The target is the ribonuclease P protein component from Planctomycetota.

Target sequence: MSHTFPKSHHLLSSEQFDRVFAARKSRGDNRLVVYTLPNGLGHPRLGLVVSRKVGNAVVRNRWKRLLREAFRLNQHDLPAADIICLPRPKHTPTLESLSESLQALTRRKR

Starting nanobody, numbered sequentially along the chain: QLQLVESGGGLVQPGGSLRLSCEASGFTFGFPFMGWYRQAPGKQRELVAYIINEVYTDYADSVKGRFTISRDNAKNTVYLQMNSLRPEDTAIYYCAKLRVSGDELYYGYWGKGTPVTVSS

Computed backbone of the complex, before any changes:
Amino acid sequence: MSHTFPKSHHLLSSEQFDRVFAARKSRGDNRLVVYTLPNGLGHPRLGLVVSRKVGNAVVRNRWKRLLREAFRLNQHDLPAADIICLPRPKHTPTLESLSESLQALTRRKR
Amino acid sequence: QLQLVESGGGLVQPGGSLRLSCEASGFTFGFPFMGWYRQAPGKQRELVAYIINEVYTDYADSVKGRFTISRDNAKNTVYLQMNSLRPEDTAIYYCAKLRVSGDELYYGYWGKGTPVTVSS
Repeated sequence: MSHTFPKSHHLLSSEQFDRVFAARKSRGDNRLVVYTLPNGLGHPRLGLVVSRKVGNAVVRNRWKRLLREAFRLNQHDLPAADIICLPRPKHTPTLESLSESLQALTRRKR
Repeated sequence: QLQLVESGGGLVQPGGSLRLSCEASGFTFGFPFMGWYRQAPGKQRELVAYIINEVYTDYADSVKGRFTISRDNAKNTVYLQMNSLRPEDTAIYYCAKLRVSGDELYYGYWGKGTPVTVSS
């Protein structure tokens, strides 16, 4: 199975962002806050909001790149949900650490 | 139909304070992602602050510590409290509903603006 996604599969639209935020279903760790909303599509979709608190443009672009890669590599293990990631400041991200956070924070708990 | 109406601008001396208000009309609950922009004549538009729901806020470095964004959902209103104003803060201030596509912020709707002049 490919680890690449067509652009339309993994991008949230503005209306989808609004719906996910309005549902107020979030979880976090020391790296990320993650909002989720089941989407019924059989696959996940990703949105990112990277605050200027996280760092300058170089730092923020690194966060975006690593989160997109973590999403792409783990997409078949993620729930069929719209997922918005908001990085927290004071951390240096790695692909491994973000993959771990993304999987842990999107996993259902009962 | 959605409308955003800014108010509270004016002329103020350096060091002074203003509180801007943005009232949405035709608004249904669920505009969780709102912000304030400013534009001085001949300058590029600058995203000053944004708020998601009641808790997630972000600020431009030029205003951090001096400006505070907040909201009152019962009144469909977003506020920008501006303290310790400087001549550099002179601009037209716009309330906006923000849009995101993937990982990029875009401006969706914005009001007509409220002018703020800071001059000694």

Every structure and binding change here is a computational prediction, not a measurement.

The first mutant is R99I+D103N, and the bottom line is poorer predicted binding than the start. Both swaps sit in the binder's CDR3 loop. I99 rests against target S14 as the arginine did. N103 still touches target L48, but loses the aspartate's contacts with K64 and its salt bridge to R68. The missing charge is a plausible cause, though the pair can't prove it.

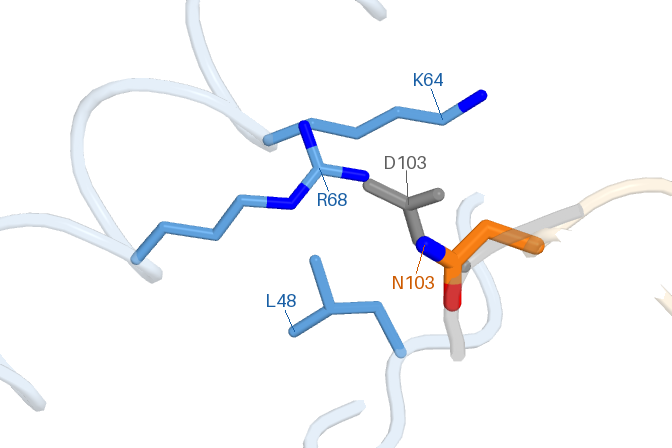
D103N beside target L48, K64 and R68, with the old side chain gray, the new one orange and target residues blue. The close-ups each come from a single predicted structure, whose polar contacts are dashed; a bond that most other predictions lack is treated as absent in the text.

With P32A, the modelled interface is likely far worse than that of the current lead, still the starting design. This CDR1 proline nestles against D18 and F21 on a target helix. With alanine there, the binder can't be placed reliably, so the ring may supply both contact surface and loop rigidity.

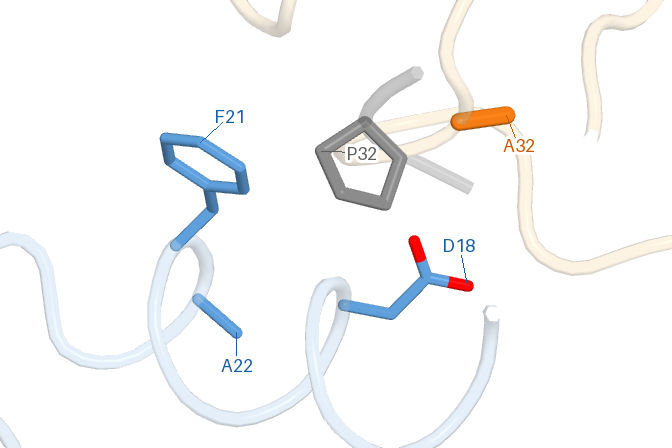
P32A with target D18, F21 and A22.

The binder with E54Q is a weaker predicted hit than the current lead. In CDR2, E54 forms a salt bridge with target R24, while glutamine, similar in size but neutral, finds no lasting partner. New polar contacts elsewhere apparently don't compensate.

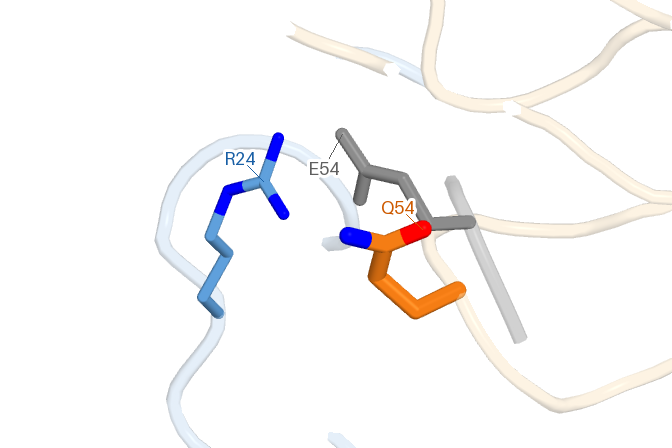
E54Q next to target R24.

The computed effect of R99G on binding is an improvement. Removing this CDR3 side chain gives up most of the contact with target S14, but CDR2 gains: binder I52 meets target V49, and binder N53 and Y56 hydrogen-bond to target Y35 and the S51 backbone, respectively. Glycine may let this version of the binder settle differently. R99G becomes the current lead.

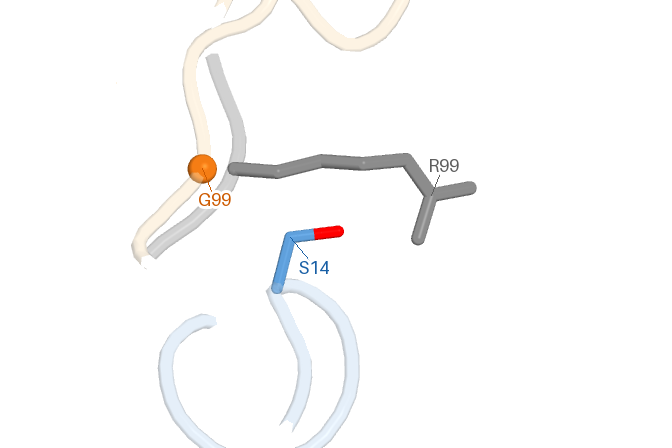
R99G next to target S14.

For D103N alone, the verdict is poorer predicted binding. Asparagine keeps the backbone hydrogen bond to target K64, but loses the packing there and the salt bridge to R68. A side chain of this size seems to need its negative charge beside these basic residues.

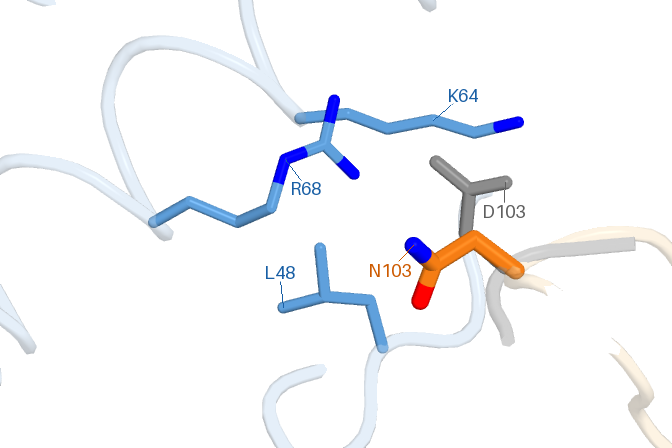
D103N with target L48, K64 and R68.

The predicted interface for G30R+D103G is likely worse than the current lead's. In CDR1, a glycine with no stable contact becomes an arginine near target R24, putting two positive charges together. G103 also gives up the aspartate's hold on target K64 and R68. Either swap could be responsible.

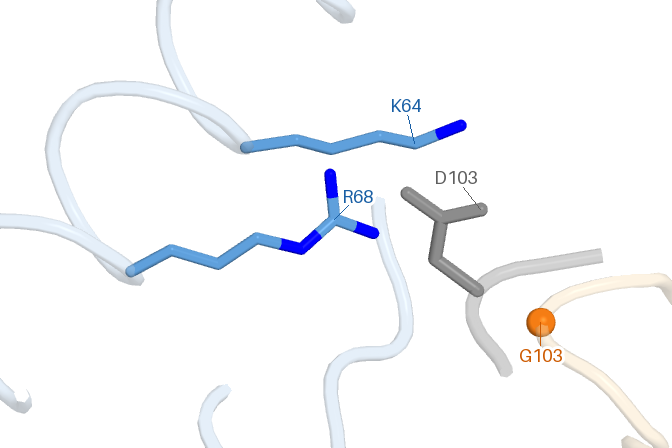
D103G with target K64 and R68.

S101G makes a weaker predicted hit than the current lead. Serine and glycine both only graze target L12 from CDR3, so the contacts don't explain the drop.

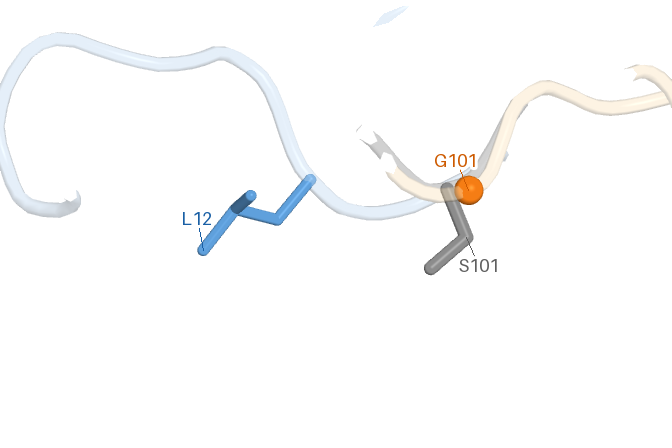
S101G next to target L12.

The expected effect of E54G is a reduction in binding. The salt bridge to target R24 disappears, and binder N53 stops leaning on that arginine too. Two very different neutral replacements now fare worse, which points to the charge as the useful feature.

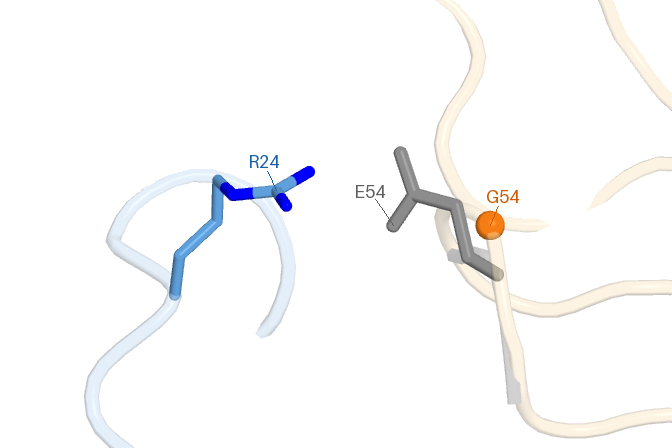
E54G next to target R24.

The bottom line on D58E+L105P is improved predicted binding. In CDR2, the longer E58 trades the aspartate's hydrogen bonds and salt bridge around target S51 and R52 for contact with K53. In CDR3, P105 sits against target V49, which leucine only brushed, and binder G102 gains a backbone hydrogen bond to target K64. Proline may steady the loop, but neither swap is tested alone. Both enter the current lead.

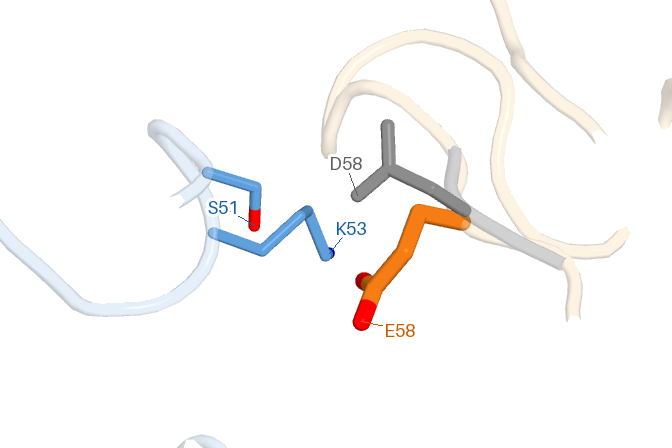
D58E with target S51 and K53, the old binder overlaid on the new pose.

With F29Y+P32G, the modelled interface is likely worse than the current lead's. In CDR1, Y29 keeps phenylalanine's contacts with target E15, D18 and R19 and adds a hydrogen bond to R19. G32, however, loses proline's grip on target D18 and F21. Given P32A, the missing ring is the likelier culprit.

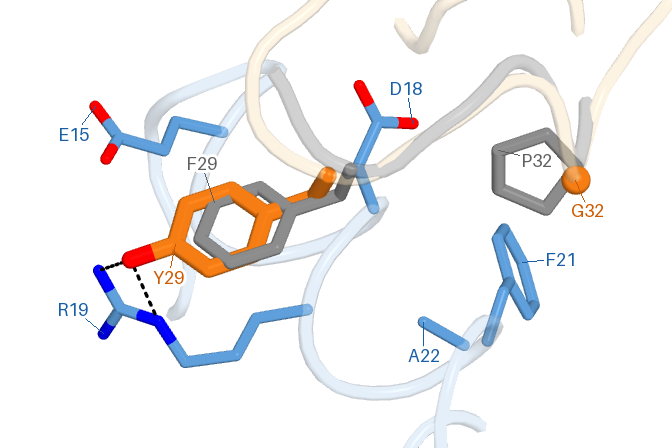
F29Y+P32G with target E15, D18, R19, F21 and A22.

The binder with Y50W+E54D is predicted to be a comparable hit, so the current lead stays. In CDR2, tyrosine only skimmed target S51, whereas the larger tryptophan reaches L86. D54 preserves the salt bridge to target R24, suggesting that charge matters more than length here.

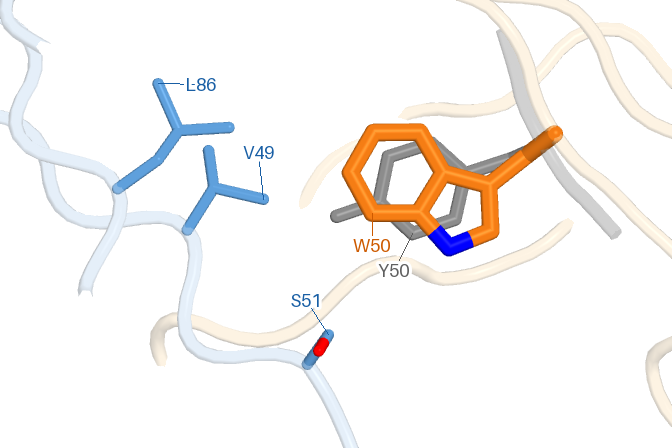
Y50W with target V49, S51 and L86.

The computed effect of V100I+G102Y is a large reduction in binding. I100 keeps valine's contact with target F17 and adds V49. Y102 reaches target K7 and L12, but loses glycine's backbone hydrogen bond to target K64. The backbone pairing of binder D103 with target V50 also breaks. Added bulk may be pushing CDR3 out of position.

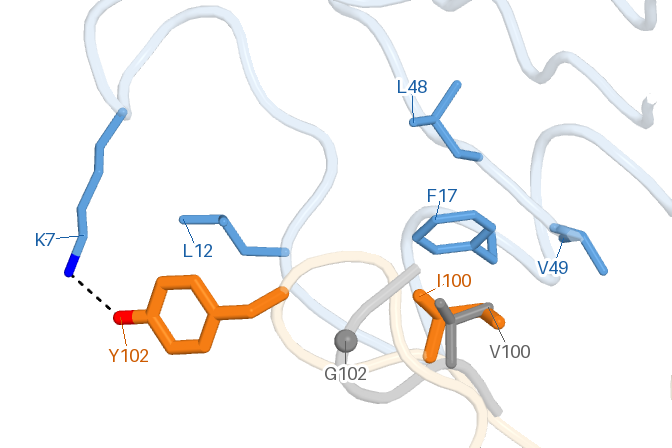
V100I+G102Y with target K7, L12, F17, L48 and V49.

For Y50F+D103G, the verdict is improved predicted binding. Without the hydroxyl, F50 settles against target S51. G103 sheds the aspartate's contacts with target L48, K64 and R68, yet keeps the backbone pairing with V50. A close approach between positive charges, binder K64 and target K53, also disappears.

D103G was part of a losing mutant earlier, but with a different partner swap and before D58E+L105P. The salt bridge appears dispensable in this setting, although the gain can't be assigned to either swap. Both join the current lead.

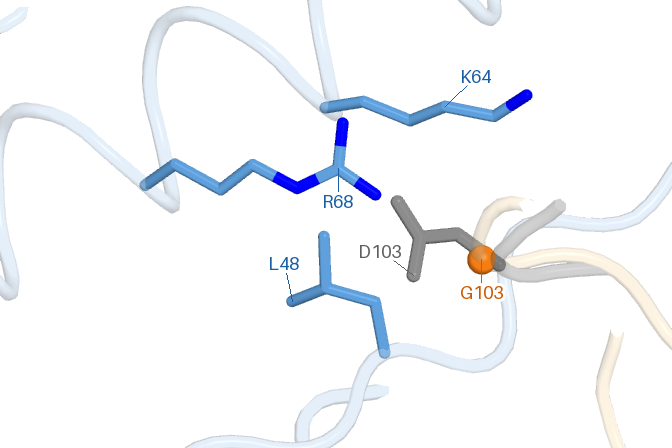
D103G with target L48, K64 and R68.

The predicted interface for P32A+E58D is likely worse than the current lead's. D58 retains glutamate's contacts with target S51 and K53 and even adds a salt bridge to K53. But A32 lets go of target D18 and hardly reaches F21, which again implicates the lost proline.

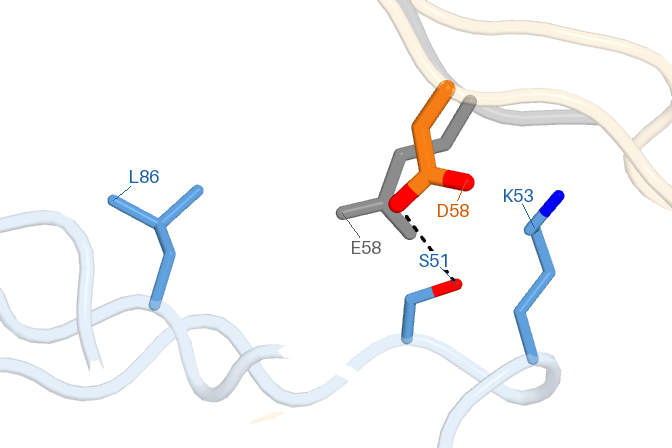
E58D with target S51, K53 and L86.

G99R+G102S gives a comparable predicted hit, and the current lead is kept. Arginine restores the packing against target S14, and serine makes the same backbone hydrogen bond to target K64 as glycine. The earlier advantage of G99 may depend on the surrounding loop, or S102 may offset its loss.

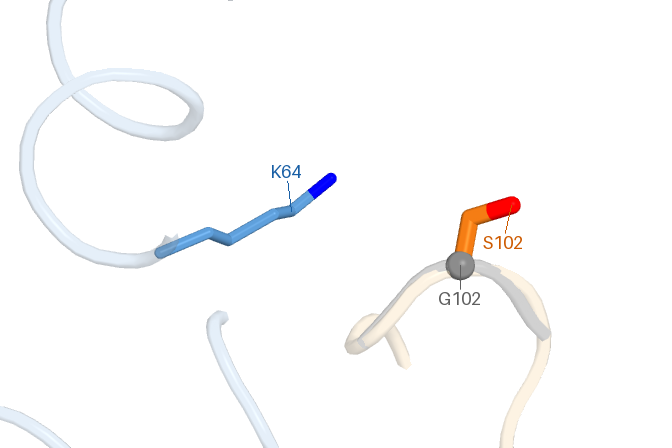
G102S next to target K64.

The expected effect of E54Q+P105H is a large reduction in binding. Q54 forfeits the salt bridge to target R24, while H105 keeps proline's contact with target V49 but loses S51. E54Q already hurt on its own, and histidine may compound the damage by loosening CDR3.

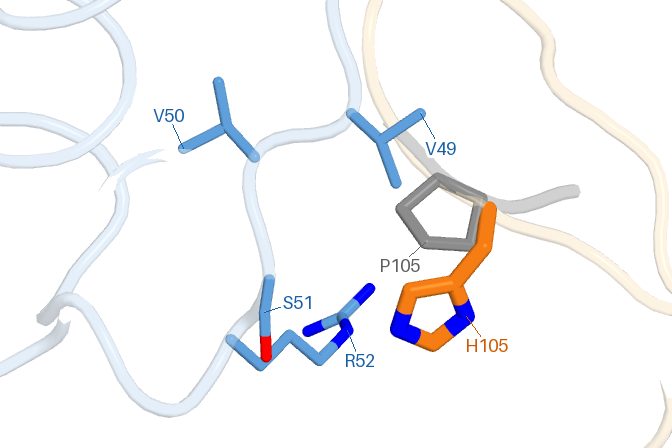
P105H with target V49, V50, S51 and R52.

The bottom line on N53W is poorer predicted binding. This CDR2 asparagine hydrogen-bonds to the backbone of target F21 and lies against R24. Tryptophan spreads over target F21, A22 and R24 but loses that bond, and the extra surface apparently doesn't repay it.

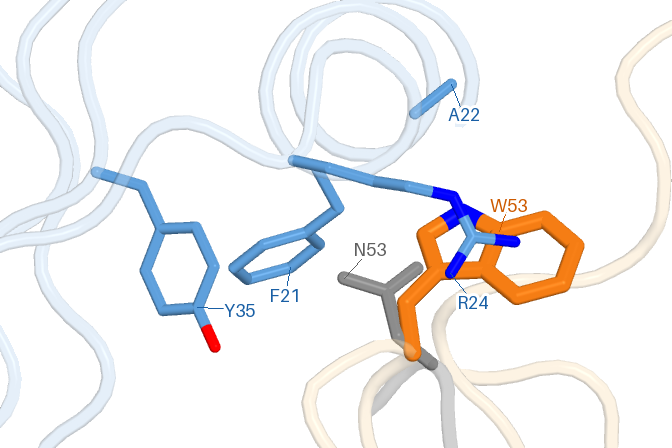
N53W with target F21, A22, R24 and Y35.

The best design overall carries Y50F+D58E+R99G+D103G+L105P. It is predicted to bind far better than the start, with a confidently modelled interface.

Final sequence: QLQLVESGGGLVQPGGSLRLSCEASGFTFGFPFMGWYRQAPGKQRELVAFIINEVYTEYADSVKGRFTISRDNAKNTVYLQMNSLRPEDTAIYYCAKLGVSGGEPYYGYWGKGTPVTVSS

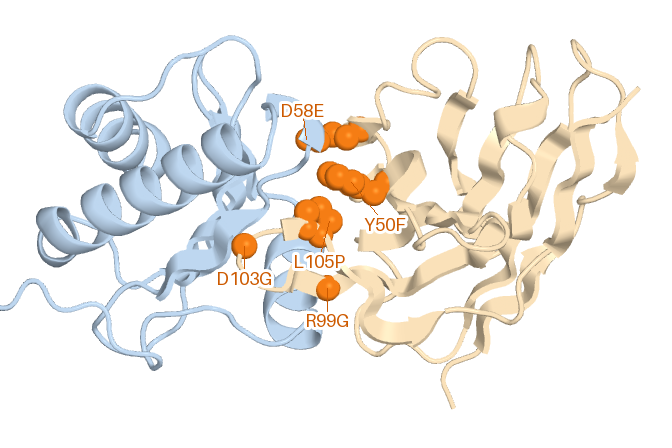
The whole final complex, with the target pale blue, the binder pale orange and side chains that differ from the start as orange spheres.

So what does this target want? Along its helix from E15 to A22, the predictions favor close packing by nonpolar side chains: binder F29 on target E15 and R19, binder V100 on target F17, and binder P32, F33 and I52 around target F21. Every mutant that replaces P32 fares worse. Around this patch, they favor specific polar partners: an acid at binder position 54 for target R24, and asparagine at 53 for the target F21 backbone. Binder K97 also pairs with target D18, though no swap tests it.

Along target V49 to K53, the favored binder offers F50, E58 and P105, each introduced as half of a pair. Small residues at binder positions 102 and 103 suit a stretch that hydrogen-bonds through its backbone to target K64 and V50, while binder E104 supplies the negative charge for target R60 and K64.

The predictions argue against neutralizing binder position 54, putting tryptophan at 53, glycine at 101 or asparagine at 103, and enlarging 100 and 102 together. Here, preserving backbone hydrogen bonds generally looks more valuable than reaching extra target residues with a bigger side chain.